# Editing a nanobody against a gene transfer agent protein

The target, a gene transfer agent protein from Hyphomicrobiales (possibly one domain of it): MSHPSAELQTTILGALTADAALTKLLGGPKIFDRVPERASFPYLTLGRTAVIDWSTGTEDGAEHILTLHVWAKGGSKQETYEIMDKIAGRLNDASLPLETHRLVNLRLQFAEARQEPDSPAYHGILRFRAVTEPLAS

The starting nanobody: QVQLQESGGGLVQPGGSLRLSCAASGFALSKFNMRWYRQAPGEEREFVAFITGMLGFTNYADSVKGRFTISRDNGKNTLYLQMNSLKPEDTAVYFCVAPDDGGGDSWGQGTQVTVSS

Residues are numbered sequentially along each chain, not by an antibody scheme. Nothing here has been made or tested; all structures and binding effects are computed.

The site is a helical stretch of the target, including Q78, Y81, E82, M84, D85 and A88, with the strand residue A111 alongside. The binder meets it mainly through CDR2, with a salt bridge from R35 in CDR1 to target E82. Each round edits the template, meaning the best design so far, and edited residues always belong to the binder.

Round 1. Predicted affinity class for L55R: severely compromised. In the template, CDR2 residue L55 lies against target M84, D85, A88 and A111, and its backbone hydrogen-bonds to D85. The variant cannot be placed reliably on the target. Despite the nearby acid, a long, charged side chain probably suits this largely nonpolar patch poorly.

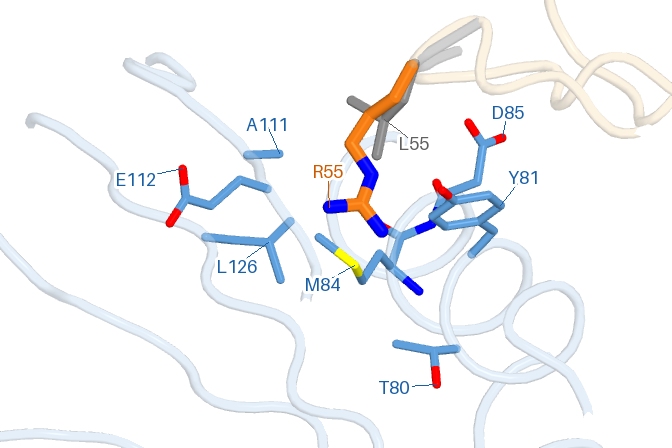
L55R laid onto the earlier pose near target M84, D85 and A111, with the old side chain gray, the new one orange and target residues blue. Dashes in these pictures mark polar contacts in a single prediction; the text counts only contacts that most of the models share.

Round 2. The way I read the prediction, M54S with F57Y is a large loss for binding. In CDR2, M54 touches target A88, G89 and N92, while F57 rests on Y81, M84 and A111. No dependable binding mode emerges. Serine removes nonpolar surface and tyrosine adds a hydroxyl near greasy partners, so either could be responsible.

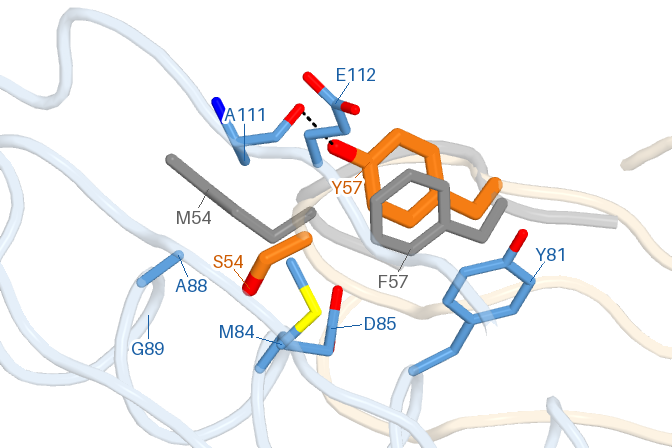
M54S and F57Y with target Y81, M84, A88, G89 and A111.

Round 3. The thing to know about M54I with G103N is that the pair is predicted to strengthen the interaction, so it enters the template. I54 keeps the backbone hydrogen bond to target D85 and now packs against that residue instead of A88, G89 and N92. Position 103, in CDR3, has no lasting target contact before or after. A stiffer, branched side chain at 54 may steady the loop, but neither edit is tested alone.

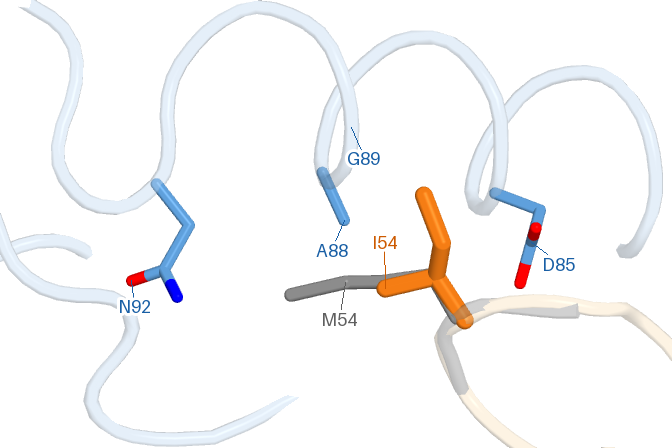
M54I with target D85, A88, G89 and N92.

Round 4. Relative to the template, I54G with T58I greatly weakens the modelled association. I54 sits against target D85, whereas its CDR2 neighbour T58 only grazes Y81. The variant's position is uncertain. Glycine removes the packing and may loosen the backbone that holds D85, which makes it the likelier cause.

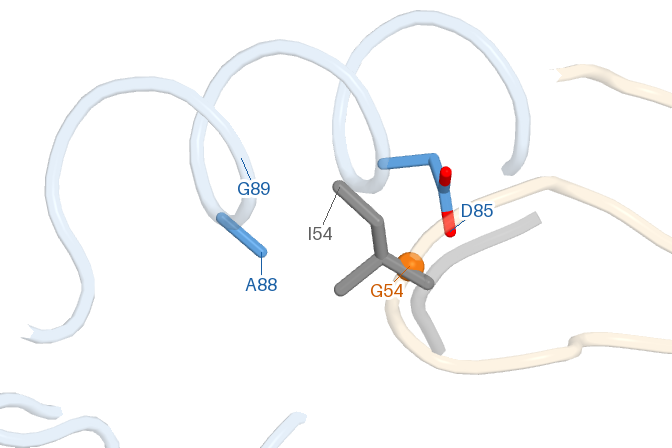
I54G laid onto the earlier pose beside target D85, A88 and G89.

Round 5. For this binder, N33F with F57I is predicted to hinder binding badly. N33, in CDR1, brushes target E82 and D85, and F57 covers Y81, M84, A111 and E112. The variant has no trustworthy placement. A bulky ring might crowd the acids, or isoleucine might fit poorly against Y81 and M84.

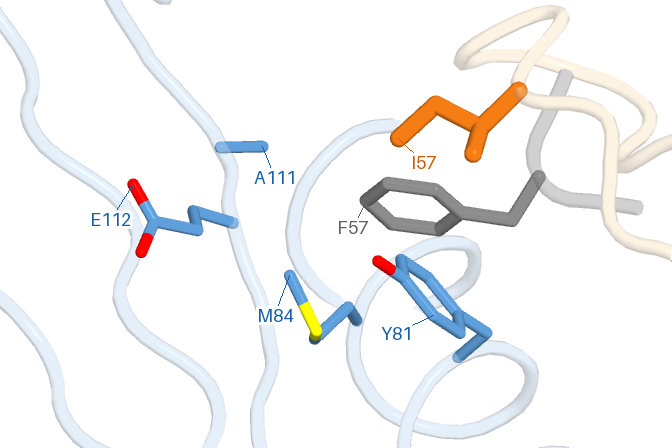
F57I with target Y81, M84, A111 and E112.

Round 6. N33P with T52L, compared with the template, produces far looser predicted binding. T52, in CDR2, packs against target Y81 and D85 and hydrogen-bonds to D85. The new contacts cannot be read with confidence. Leucine lacks threonine's hydroxyl, and proline could distort CDR1 beside the target's acids.

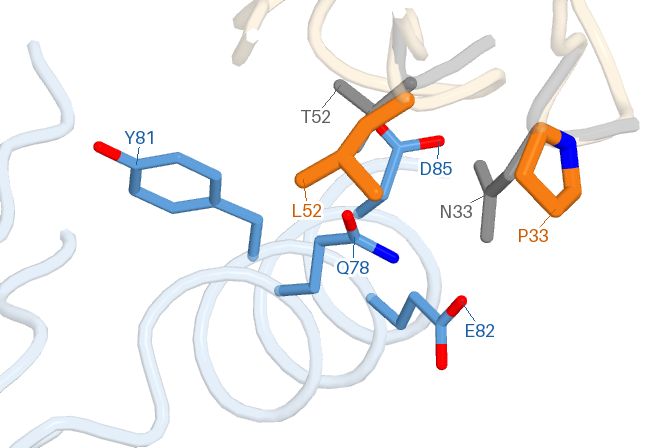
N33P and T52L laid onto the earlier pose near target Q78, Y81, E82 and D85.

Round 7. Predicted affinity class for G53S: essentially unaltered, so the template stays. Serine keeps this CDR2 position's backbone hydrogen bond to target D85 and adds one through its side chain, while binder N59 loses its bond to target Q78. The new bond may only repay the cost of taking water away from the polar groups.

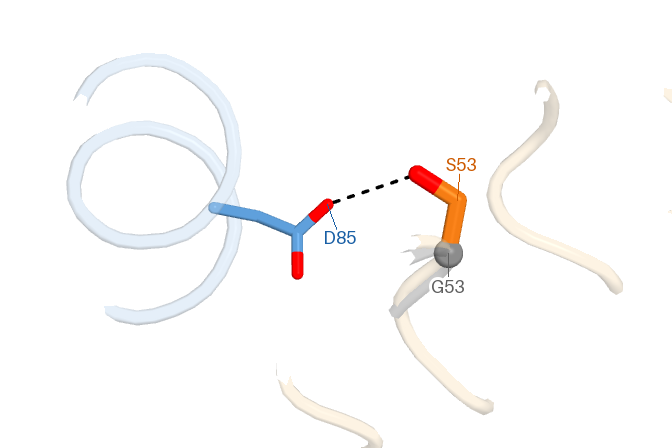
G53S beside target D85.

Round 8. As I see it, G53A is a predicted gain for binding, and it joins the template. The backbone bond to target D85 persists, and binder N59 again lets go of Q78, so the contacts do not explain the gain. Alanine may restrain the loop without bringing in a hydroxyl that needs a partner.

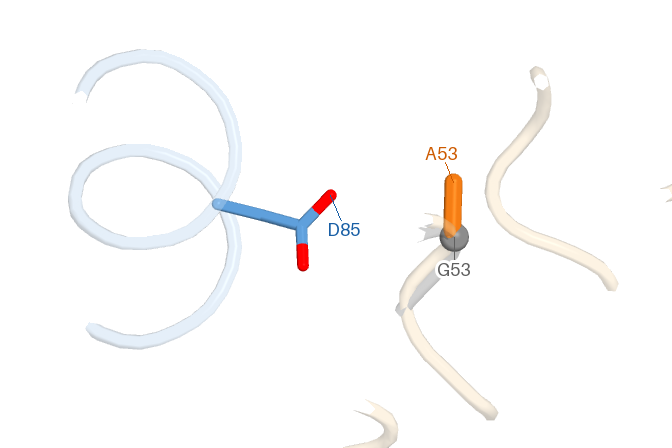
G53A beside target D85.

Round 9. The thing to know about F50Y with G56E is that it weakens the computed interaction. Y50, in CDR2, keeps the ring's packing on target Q78 and E82 and adds a hydrogen bond to E82. Like the glycine before it, E56 only skims target D85. An acid near another acid may be unfavorable, or the new hydroxyl may cost more than it returns.

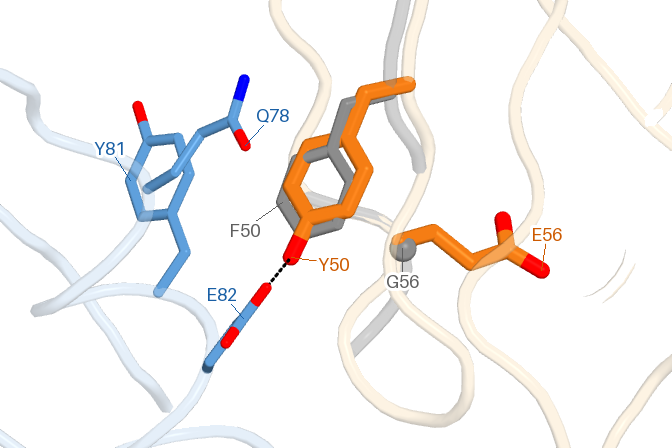
F50Y and G56E with target Q78, Y81 and E82.

Round 10. Relative to the template, F57L with T58I strengthens the predicted association, and both are carried forward. L57 keeps target Y81 and M84 but gives up A111, while position 58 still only grazes Y81. Binder N59 regains its hydrogen bond to target Q78. The smaller leucine may let the loop settle closer, though the credit cannot be divided. Evidently I58 is tolerated, which points further toward glycine in round 4.

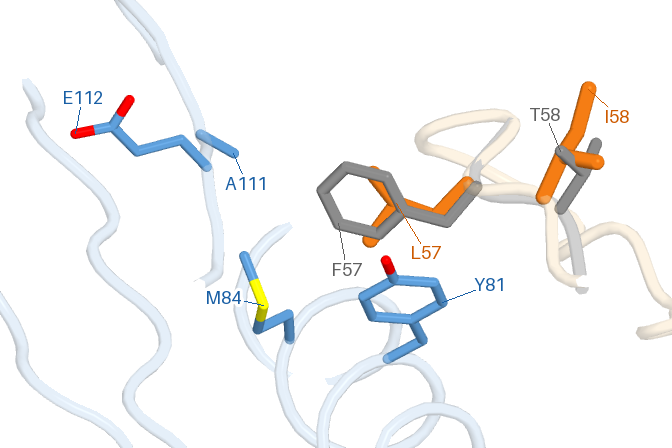
F57L and T58I with target Y81, M84, A111 and E112.

Round 11. For this binder, L55H with N59Q is expected to hinder binding severely. The edits replace the leucine on the target's nonpolar patch and the CDR2 asparagine that bonds to Q78. The model finds no convincing arrangement. Polar histidine may suit the patch as poorly as arginine seems to, and the longer glutamine may overshoot Q78.

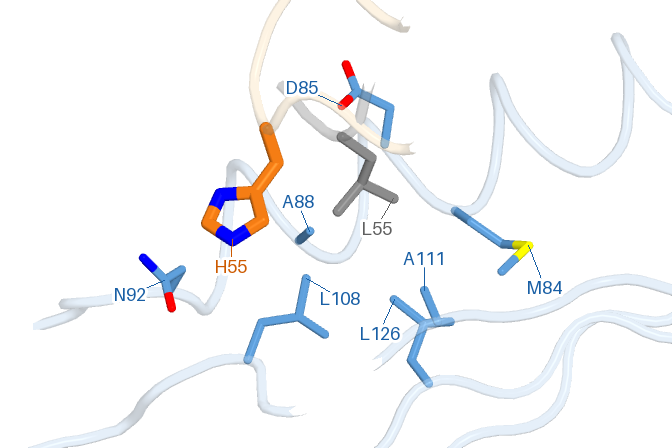
L55H with target M84, D85, A88 and A111.

Round 12. R35H with F50L, set against the template, produces much looser modelled binding. H35 hydrogen-bonds to target Q78 and E82, but arginine's salt bridge to E82 is gone. L50 keeps Q78 and E82 yet misses Y81, which F50 reaches in the template. Binder N59 trades its bond to Q78 for packing on Y81, and binder D100 pairs with target K24. These additions apparently cannot replace what is lost.

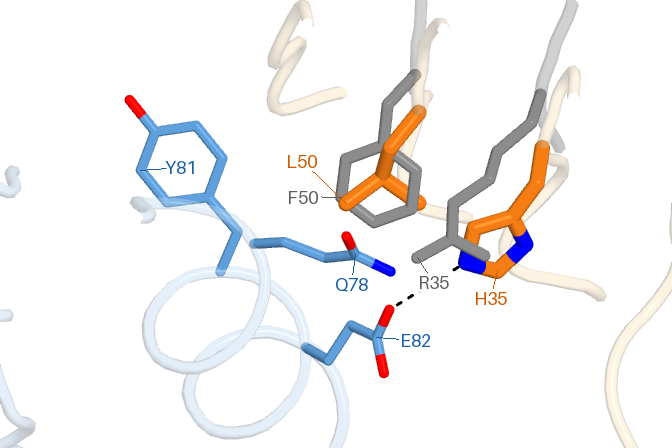
R35H and F50L with target Q78, Y81 and E82.

Round 13. Predicted affinity class for R35Y with L57I: heavily compromised. R35 holds target Q78 and E82, and L57 lies on Y81 and M84. The variant's placement is unreliable. Tyrosine cannot form the salt bridge, and isoleucine branches closer to the backbone than leucine, so either may upset the fit.

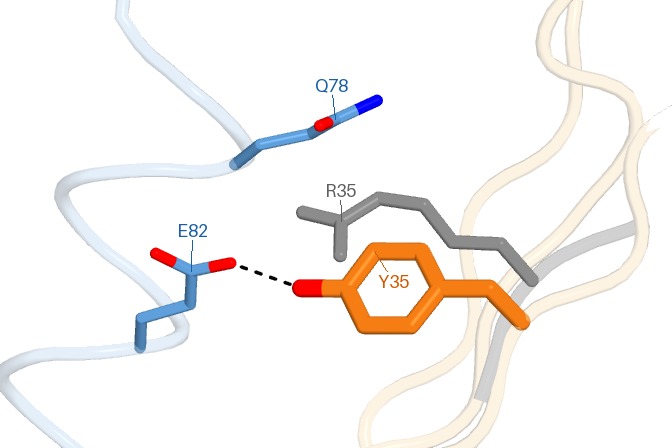
R35Y with target Q78 and E82.

Round 14. The way I see it, D101P is a non-event for predicted binding, and the template stays. This CDR3 position has no persistent target contact as either residue, which probably explains the indifference.

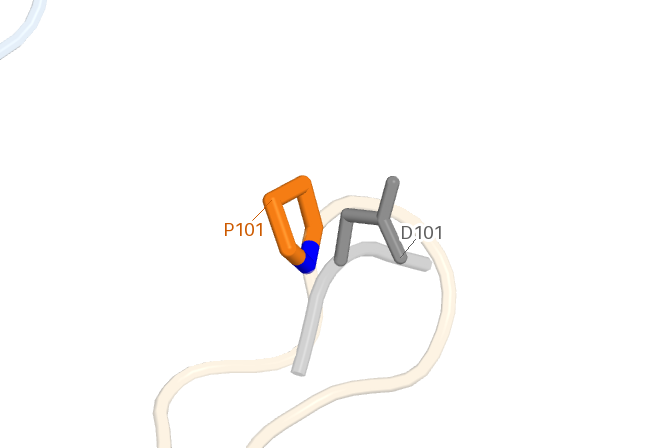
D101P, with no target residue close enough to be drawn.

Round 15. The thing to know about F50Y with A53R is that it sharply weakens the predicted interaction. Y50 bonds to target E82 but packs only on Q78. R53 loses the backbone bond to D85 and comes near target K86, where the like charges presumably repel. Binder R35, N59 and framework F47 also lose contacts with Q78, suggesting that the whole interface shifts.

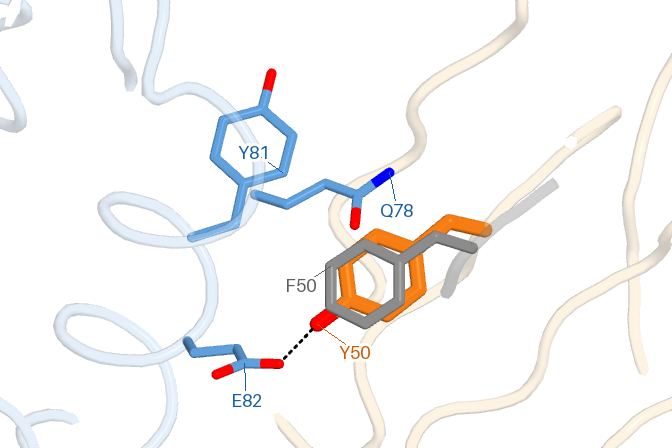
F50Y with target Q78, Y81 and E82.

Round 16. Relative to the template, A53H with I58W greatly weakens the computed association. H53 loses the backbone bond to target D85 and only brushes it, W58 remains marginal to Y81, and binder F50 slips off Y81. Position 53 probably lacks room for a large residue, although tryptophan may contribute.

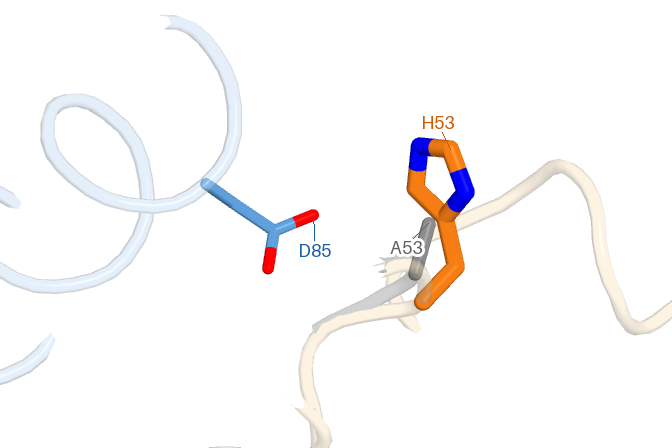
A53H beside target D85.

The best design is the template from round 10, which carries G53A, M54I, F57L, T58I and G103N. It is predicted to bind far better than the start, with a confidently modelled interface.

Its sequence: QVQLQESGGGLVQPGGSLRLSCAASGFALSKFNMRWYRQAPGEEREFVAFITAILGLINYADSVKGRFTISRDNGKNTLYLQMNSLKPEDTAVYFCVAPDDGNGDSWGQGTQVTVSS

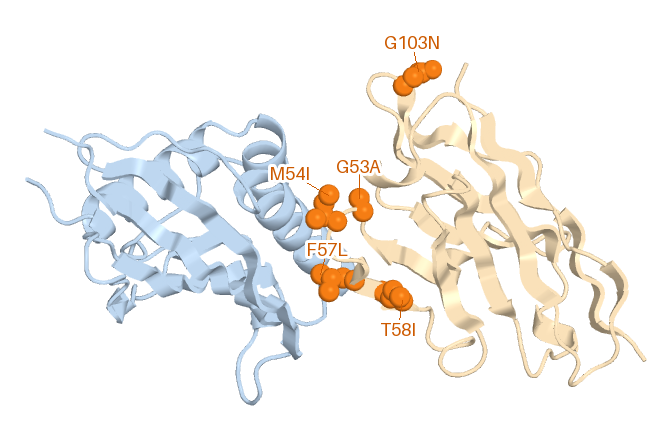
The final complex, with the target pale blue, the binder pale orange and side chains that differ from the start as orange spheres.

The predictions favor a binder whose CDR2 wraps target D85, using hydrogen bonds from T52 and the backbone of positions 53 to 55. Position 53 does best small, as alanine. Nonpolar side chains suit the next positions: I54 beside target A88 and G89, L55 over M84, A88 and A111, and L57 on Y81 and M84. Toward the other end of the site, the models favor R35 paired with target E82, F50 across Q78, Y81 and E82, and F47 and N59 against Q78.

They disfavor arginine at 55 and, on the evidence of paired edits, bulk at 53, very small residues at 54, isoleucine at 57, and replacing R35, F50 or T52. An extra hydrogen bond is no guarantee of tighter predicted binding.